# An antibody Fv against UPF0223 protein

The target is UPF0223 protein from Bacillota, possibly a single domain of it.

Target sequence: MYDYPLDPSWSIDEITTVIALYNAVEKAYEGGIARHEFMNAYRAFTAIVDSQAMQKQLDRAFEKASSYSIYKVFKEAQKGVEWIQL

Starting Fv, numbered sequentially along each chain: VH: DVQLQESGPGLVKPSQSLSLTCTVTGYSITSGNFWNWIRQFPGNELEWMGYILNEEIIQYNPSLKSRISITRDTSKNQFFLQLNPVTTEDTATYYCARNGIEKGDIDYWGQGTLVTVSA VL: DIKMTQSPSLMSASPGEKVTMTCSASSSISNVYWYQQKPRSSPKPWIYLTSNLASGVPARFSGSGSGTSYSLTISSMEAEDAATYYCQQTSSSTPTFGAGTKLEIK

Computed backbone of the complex, before any changes:
Amino acid sequence: MYDYPLDPSWSIDEITTVIALYNAVEKAYEGGIARHEFMNAYRAFTAIVDSQAMQKQLDRAFEKASSYSIYKVFKEAQKGVEWIQL
Amino acid sequence: DVQLQESGPGLVKPSQSLSLTCTVTGYSITSGNFWNWIRQFPGNELEWMGYILNEEIIQYNPSLKSRISITRDTSKNQFFLQLNPVTTEDTATYYCARNGIEKGDIDYWGQGTLVTVSA
Amino acid sequence: DIKMTQSPSLMSASPGEKVTMTCSASSSISNVYWYQQKPRSSPKPWIYLTSNLASGVPARFSGSGSGTSYSLTISSMEAEDAATYYCQQTSSSTPTFGAGTKLEIK
Repeated sequence: MYDYPLDPSWSIDEITTVIALYNAVEKAYEGGIARHEFMNAYRAFTAIVDSQAMQKQLDRAFEKASSYSIYKVFKEAQKGVEWIQL
Repeated sequence: DVQLQESGPGLVKPSQSLSLTCTVTGYSITSGNFWNWIRQFPGNELEWMGYILNEEIIQYNPSLKSRISITRDTSKNQFFLQLNPVTTEDTATYYCARNGIEKGDIDYWGQGTLVTVSA
Repeated sequence: DIKMTQSPSLMSASPGEKVTMTCSASSSISNVYWYQQKPRSSPKPWIYLTSNLASGVPARFSGSGSGTSYSLTISSMEAEDAATYYCQQTSSSTPTFGAGTKLEIK
């Protein structure tokens, strides 16, 4: 498990939601994920972190820790593929 | 199987420090769960006291923030509660407990240890 | 802090009766969690994320609700269901529990 970028001020619900997105991104790189599963996690994440600046900051920090990009997985999902694998 | 066990003194004098240990077996405390202290007062009210996820992510109940410390020792697979100073109002059963990351519920509780604060 | 108010504080039911207990939050929350506690025992996870049964929980239990109003229902009371049930929110930075509903068998 990488050093996940997390905000100490978040509630338990917010932390678990953000970790669920990080896990979905890892699946996309490591064995694949269904598009709807990733998009459900992504929508829940953006509902909590609704600032584009904070979303970018977390994406950069997560990529630094894991080598995985949230943005790249999201771009794949937007192409309409039903199975995302990078 | 995951098991949590509280240990520490059952009797503490007012103005002193309460120290409890939670020993976790069957699961590593470094695996990214919330490791909580929760207490239950004699009237059965439950109070969340705080959790440790790791050394950078620790949260305390604001009502306790000036008196509480939660730490861990990953080499012993243990986490700790310190409450200082205590009063008789801190008499309660103290539980250590784990929140699951996926479901978010408190899925494992220790058996609880009664701590009485009395002169 | 979000206050969780459970009602009733005490209730009784005969075997086979439908039981409903409620949990209200002082402000809107995303989900509620329910725990069952029997005397001299630790609480057990019972319902998570409002409506999902924890492992080993009988299918006669269900949970529902949204916003500030949530409930736990037993479709047909059994003697083993006699316990105290606590609701909890984790939507704010300070998780809080309700005071509990004690359910007794008649």

All structures and binding outcomes here are computational predictions, and none has been measured.

## The heavy-chain loops

The first mutant is heavy-chain p.Phe34Asp + p.Ile101Phe. In the starting design, our initial template, Phe34 of CDR-H1 rests against the target's helical Ile12, Ile15 and Thr16, while Ile101 of CDR-H3 meets target Ile19. Where both substitutions are made, predicted affinity falls steeply. No reliable pose emerges. A charge among isoleucines is a plausible cause, but the pair cannot separate the two effects.

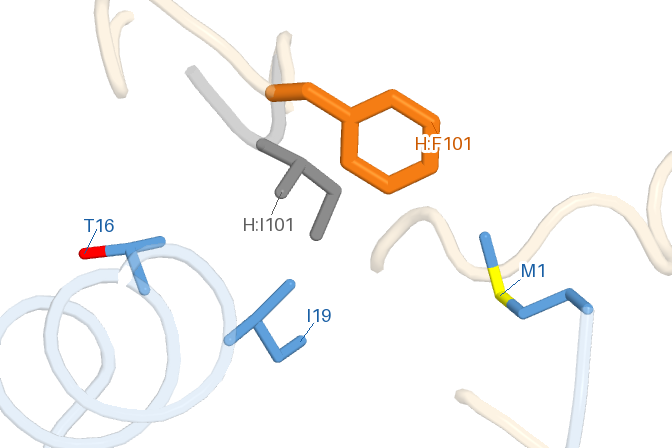
Heavy-chain p.Ile101Phe, laid onto the template's pose near target Met1, Thr16 and Ile19, with the old side chain gray, the new one orange and target residues blue. Each close-up shows one of several predicted models, with close polar atoms joined by dashes; the description keeps to bonds found in a majority of the models.

Next comes heavy-chain p.Asn99Asp + light-chain p.Tyr33Val. Asn99 only grazes target Ile12, and Tyr33 only grazes target Asp13. Modelled engagement of the target wanes sharply. The complex cannot be placed with confidence, and such faint original contacts do little to explain why.

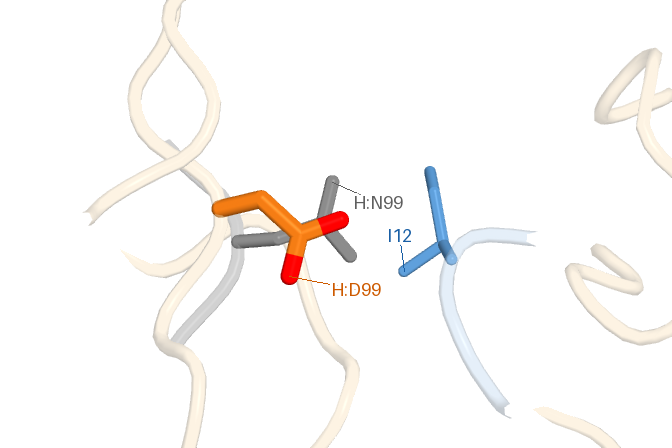
Heavy-chain p.Asn99Asp beside target Ile12.

Heavy-chain p.Ile57Arg changes a CDR-H2 residue that lies against Leu6 and Pro8 in the target's N-terminal loop. Predicted binding goes down. The arginine keeps the Pro8 contact and hydrogen-bonds to the backbone of target Asp7 and Trp10, but leaves Leu6. Hydrogen bonds must repay the cost of displacing water, and these probably do not also make up for the lost nonpolar contact.

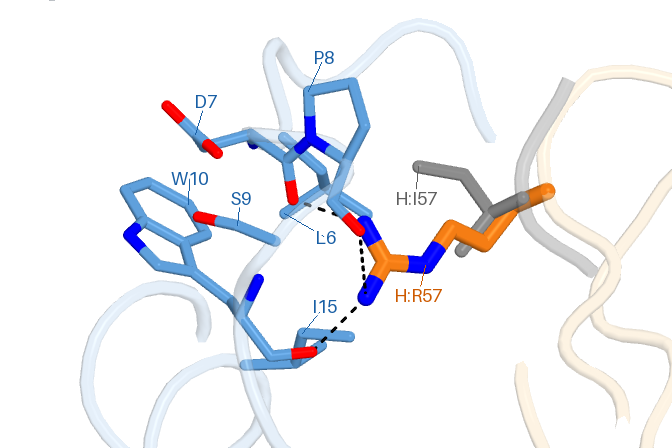
Heavy-chain p.Ile57Arg with target Leu6, Asp7, Pro8, Ser9, Trp10 and Ile15.

## Around target Ile12 and Asp13

Light-chain p.Thr90Ile alters CDR-L3, where Thr90 touches target Ile12 and hydrogen-bonds to target Asp13 through both side chain and backbone. Binding is predicted to be roughly preserved. Isoleucine contacts both residues and keeps the backbone bond, but the side-chain bond goes, as does one from the light-chain Ser91 backbone to Asp13. Similar branching and extra packing may offset these losses. The template stays as it is.

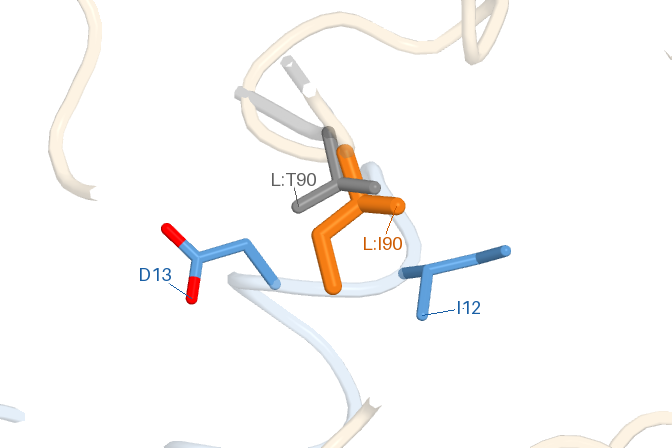
Light-chain p.Thr90Ile with target Ile12 and Asp13.

Heavy-chain p.Phe34Asp now appears alone, replacing the ring that covers target Ile12, Ile15 and Thr16. Against the template, it is predicted to leave a far poorer binder, with no dependable pose. This substitution is therefore enough to produce a loss like the first mutant's. The likely reason is that a carboxylate gives up its water here and finds no charged partner.

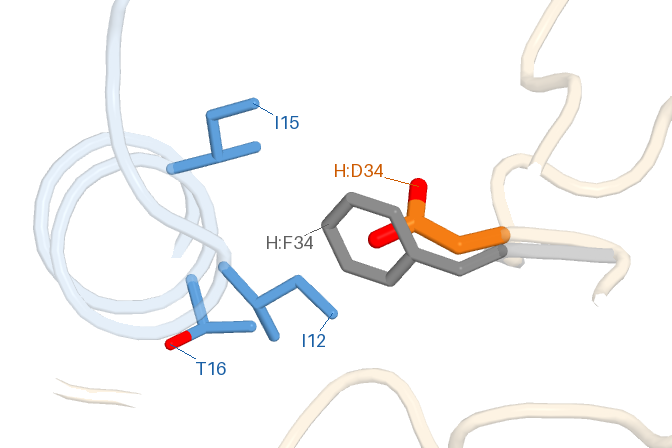
Heavy-chain p.Phe34Asp, laid onto the template's pose, with target Ile12, Ile15 and Thr16.

Heavy-chain p.Asn99Tyr + p.Ile101Met changes the CDR-H3 residues that brush target Ile12 and contact target Ile19, respectively. With this pair, computed affinity slips. The pose is too uncertain to yield contacts. Tyrosine might crowd position 99, but the methionine could equally be responsible.

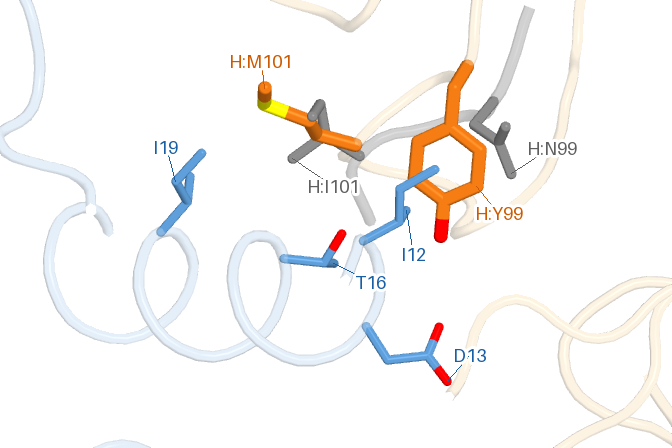
Heavy-chain p.Asn99Tyr + p.Ile101Met with target Ile12, Asp13, Thr16 and Ile19.

Light-chain p.Thr90Tyr returns to the threonine that sits against target Ile12 and bonds to Asp13. Predicted engagement wanes greatly, and no trustworthy pose is found. Since isoleucine is tolerated, losing the threonine hydroxyl is unlikely to be the whole cause. More probably, the ring does not fit where the two backbones approach so closely.

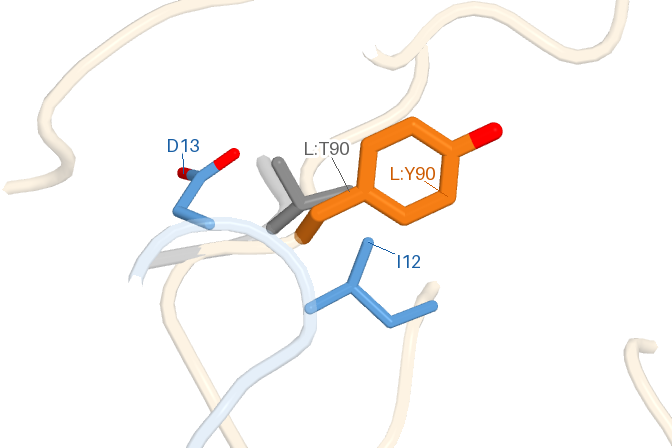
Light-chain p.Thr90Tyr with target Ile12 and Asp13.

Heavy-chain p.Gln59Asp + light-chain p.Thr90Leu pairs another change at that threonine with one at Gln59, which hydrogen-bonds to the backbone of target Pro8. Modelled binding drops a long way, and the pose is unresolved. Aspartate cannot donate a hydrogen bond to a backbone carbonyl, and leucine branches farther out than threonine or isoleucine. Either could matter.

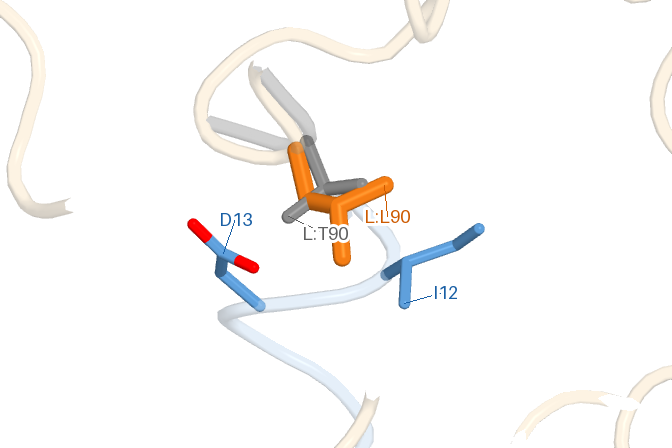
Light-chain p.Thr90Leu, laid onto the template's pose, with target Ile12 and Asp13.

## The target's helix face and adjoining loop

Heavy-chain p.Leu53Phe enlarges a CDR-H2 residue that only just reaches target Leu6. Predicted binding to the target is improved. The phenylalanine settles against both Leu6 and target Ile19, apparently filling a nonpolar gap between loop and helix that leucine could not span. This mutant becomes the template.

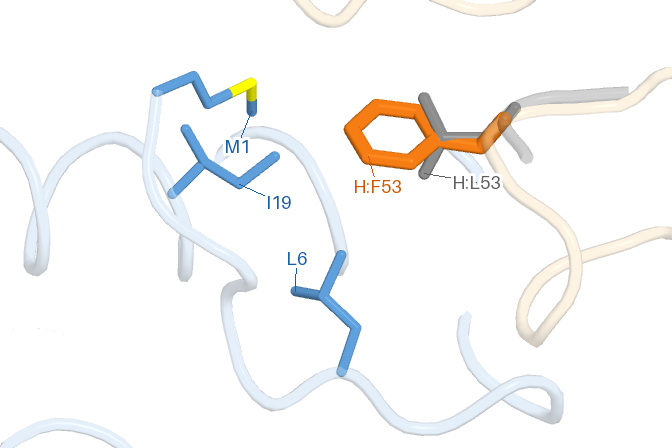
Heavy-chain p.Leu53Phe with target Met1, Leu6 and Ile19.

Heavy-chain p.Asn99Leu replaces the amide at the edge of target Ile12. Compared with the new template, the mutant is predicted to be a better binder. Leucine makes firm contact with Ile12, and it plausibly suits that neighbour because it is close to asparagine in size but nonpolar. The substitution is carried forward.

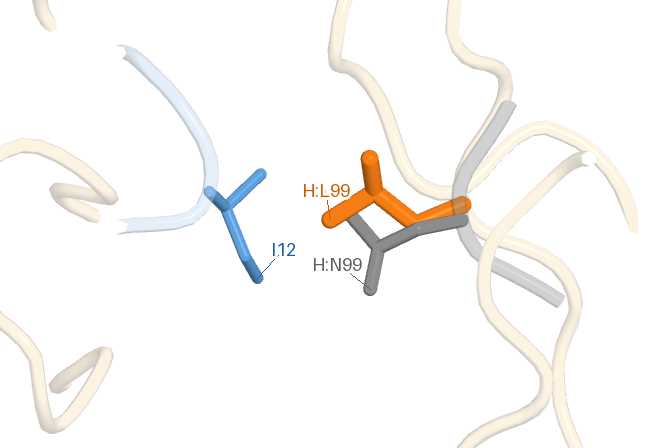
Heavy-chain p.Asn99Leu beside target Ile12.

The next mutant is heavy-chain p.Phe34Leu + p.Ile101Tyr. Phe34 still covers target Ile12, Ile15 and Thr16, while Ile101 in this template leans on target Thr16. Where the two are made together, predicted affinity climbs. Leu34 retains only Ile15, but Tyr101 lies along target Thr16, Ile19, Ala20 and Asn23 and hydrogen-bonds to Asn23.

The surroundings shift too. Heavy-chain Phe53 reaches target Tyr4, light-chain Pro95 meets target Ile12, and light-chain Ser92 forms a backbone-to-backbone bond with Ile12. Meanwhile, the light-chain Ser91 backbone loses its bonds to target Ser11 and Asp13. The tyrosine's reach is an attractive explanation, but neither substitution is tested alone. Both enter the template.

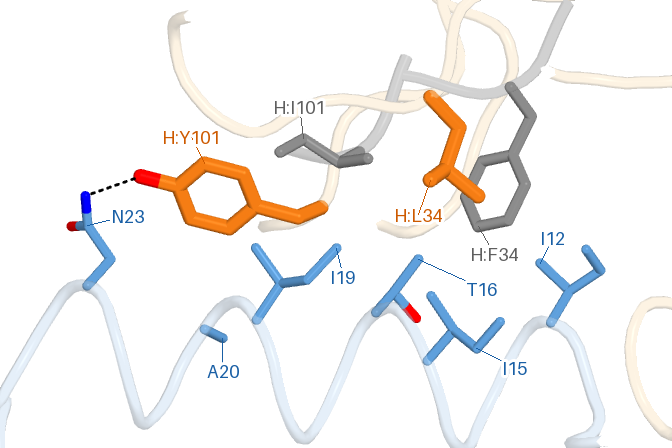
Heavy-chain p.Phe34Leu + p.Ile101Tyr with target Ile12, Ile15, Thr16, Ile19, Ala20 and Asn23.

## CDR-L3 and the flanking heavy-chain contacts

Light-chain p.Ser91Gly removes a side chain that hydrogen-bonds to target Asp13. Modelled engagement persists essentially unchanged. Glycine only skims target Ser11 and Asp13, which suggests that the serine's bond contributes little. The template keeps Ser91.

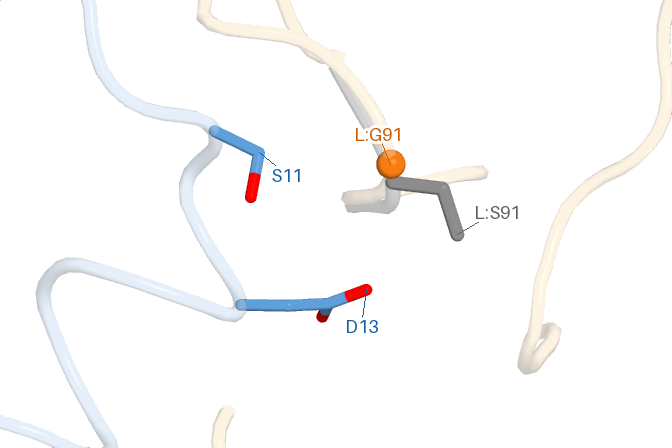
Light-chain p.Ser91Gly with target Ser11 and Asp13.

Heavy-chain p.Tyr101Arg + light-chain p.Pro95Leu changes the tyrosine spanning target Thr16 to Asn23 and the proline against target Ile12. Predicted binding goes down. Arg101 touches Ile19 and Asn23 but gives up Thr16, Ala20 and the hydrogen bond, while Leu95 keeps Ile12. Heavy-chain Leu99 shifts from Ile12 to Thr16, and light-chain Ser93 picks up target Ser9. Thinner coverage of the helix may be responsible, though losing the rigid proline could also count.

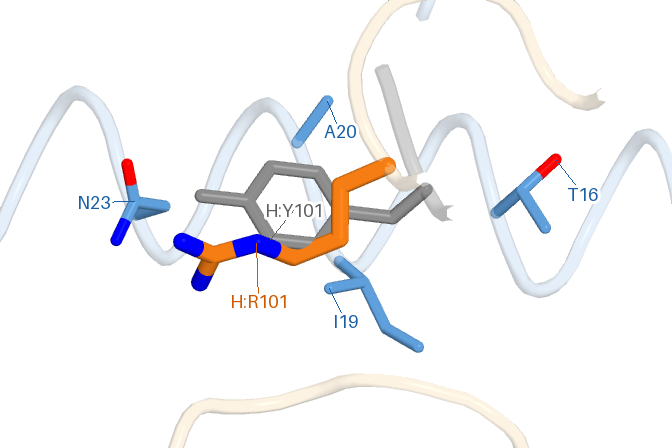
Heavy-chain p.Tyr101Arg with target Thr16, Ile19, Ala20 and Asn23.

Light-chain p.Ser91Arg puts a positive charge in place of the serine bonded to target Asp13. Binding is predicted to be impaired. No salt bridge forms: arginine makes only glancing contact with target Ser11 and Asp13, and light-chain Ser92 loses its backbone bond to target Ile12. Because glycine is tolerated, the likelier problem is a bulky, charged side chain disturbing the loop.

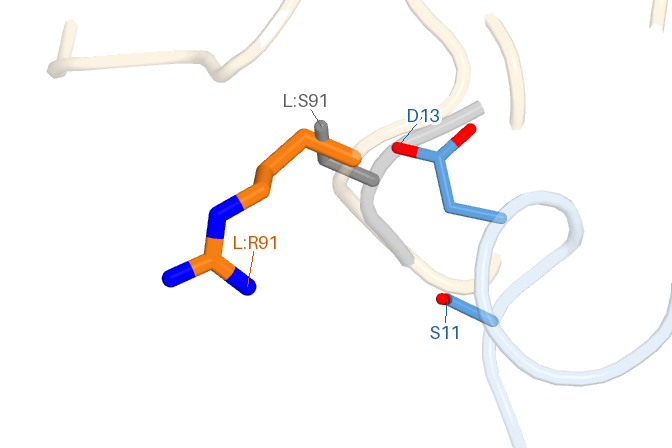
Light-chain p.Ser91Arg with target Ser11 and Asp13.

Light-chain p.Ser92Gly changes the residue whose backbone bonds to that of target Ile12. Against the template, predicted binding is about the same. Glycine loses that bond and merely brushes target Ser11, and heavy-chain Phe53 leaves target Tyr4. In exchange, heavy-chain Leu34 reaches Ile12, heavy-chain Gln59 bonds to the target Trp10 backbone, and the light-chain Ser91 backbone bonds to target Asp13 again. These shifts seem to cancel, and Ser92 is retained.

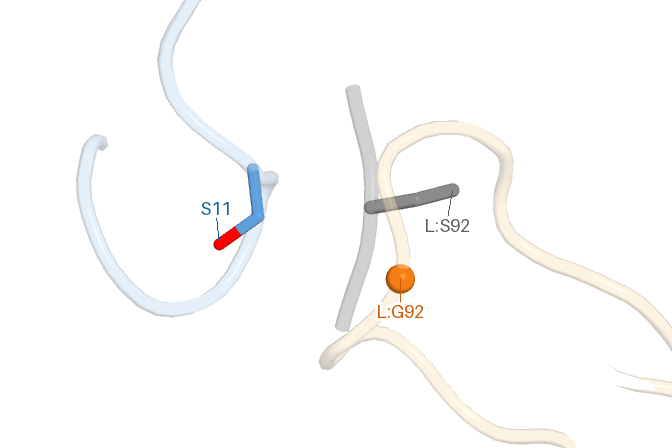
Light-chain p.Ser92Gly beside target Ser11.

Heavy-chain p.Tyr101Asn shortens the residue that covers target Thr16, Ile19 and Ala20 and bonds to Asn23. With this substitution, computed affinity slips. Asparagine reaches only Ile19, and heavy-chain Ile57 loses target Pro8. As a single change, it shows that the template depends on Tyr101, probably for its broad surface and distant hydroxyl.

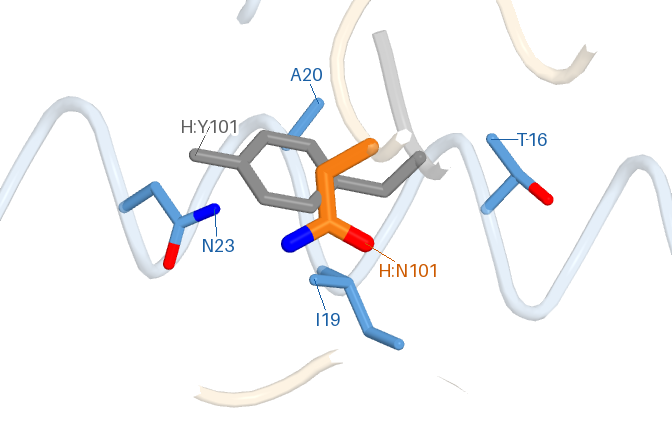
Heavy-chain p.Tyr101Asn with target Thr16, Ile19, Ala20 and Asn23.

Heavy-chain p.Gln59Arg replaces the glutamine that touches target Pro8 and bonds to its backbone. Predicted engagement holds roughly steady. Arginine barely reaches target Pro8 and Ser9, so the glutamine's bond appears dispensable, and its loss alone is unlikely to explain the earlier p.Gln59Asp double mutant. The template is unchanged.

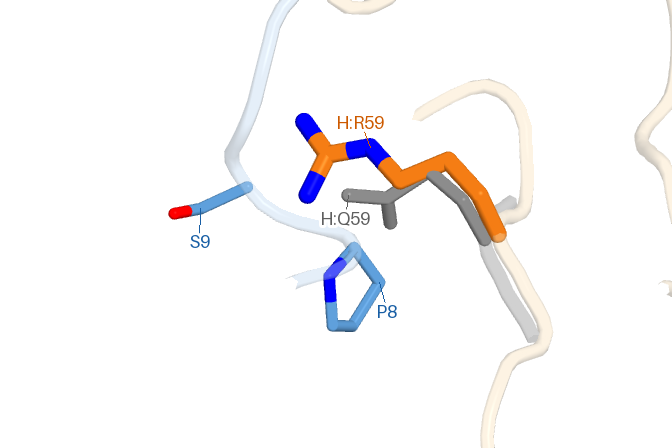
Heavy-chain p.Gln59Arg with target Pro8 and Ser9.

## What this target wants from a binder

The best design carries heavy-chain p.Phe34Leu + p.Leu53Phe + p.Asn99Leu + p.Ile101Tyr and the original light chain. It is predicted to bind far better than the starting design, with a confidently modelled interface.

Final sequence: VH: DVQLQESGPGLVKPSQSLSLTCTVTGYSITSGNLWNWIRQFPGNELEWMGYIFNEEIIQYNPSLKSRISITRDTSKNQFFLQLNPVTTEDTATYYCARLGYEKGDIDYWGQGTLVTVSA VL: DIKMTQSPSLMSASPGEKVTMTCSASSSISNVYWYQQKPRSSPKPWIYLTSNLASGVPARFSGSGSGTSYSLTISSMEAEDAATYYCQQTSSSTPTFGAGTKLEIK

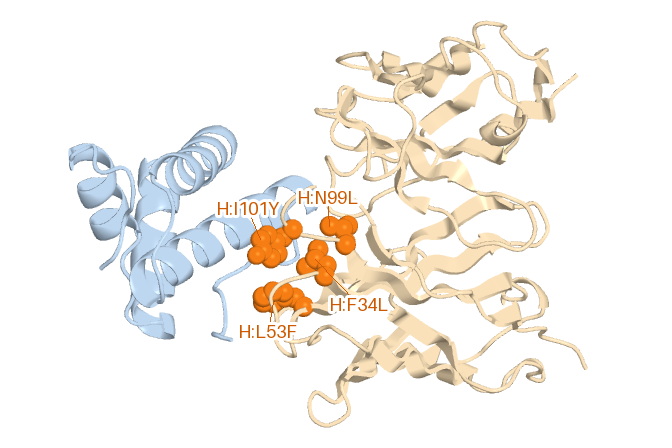
The final complex, with the target pale blue, the binder pale orange and side chains that differ from the start shown as orange spheres.

The predictions favor nonpolar coverage of the target's helix and neighbouring loop. Target Ile12 is the hub, surrounded by heavy-chain Tyr51 and Leu99 and light-chain Thr90 and Pro95. Heavy-chain position 34 needs a hydrophobic side chain against target Ile15. Heavy-chain 53 does well with an aromatic ring reaching target Tyr4, Leu6 and Ile19, and 57 with isoleucine against target Leu6 and Pro8. At heavy-chain 101, the preferred residue is tyrosine, lying along the helix and bonding to target Asn23.

Light-chain 90 favors a compact, beta-branched residue, threonine or isoleucine, that preserves the backbone bond to target Asp13. Light-chain 91 and 92 each accept serine or glycine, and heavy-chain 59 accepts glutamine or arginine.

The predictions argue against aspartate at heavy-chain 34, arginine at heavy-chain 57 or light-chain 91, tyrosine at light-chain 90 and asparagine at heavy-chain 101. On this surface, they favor close nonpolar fit over hydrogen bonds gained at its expense.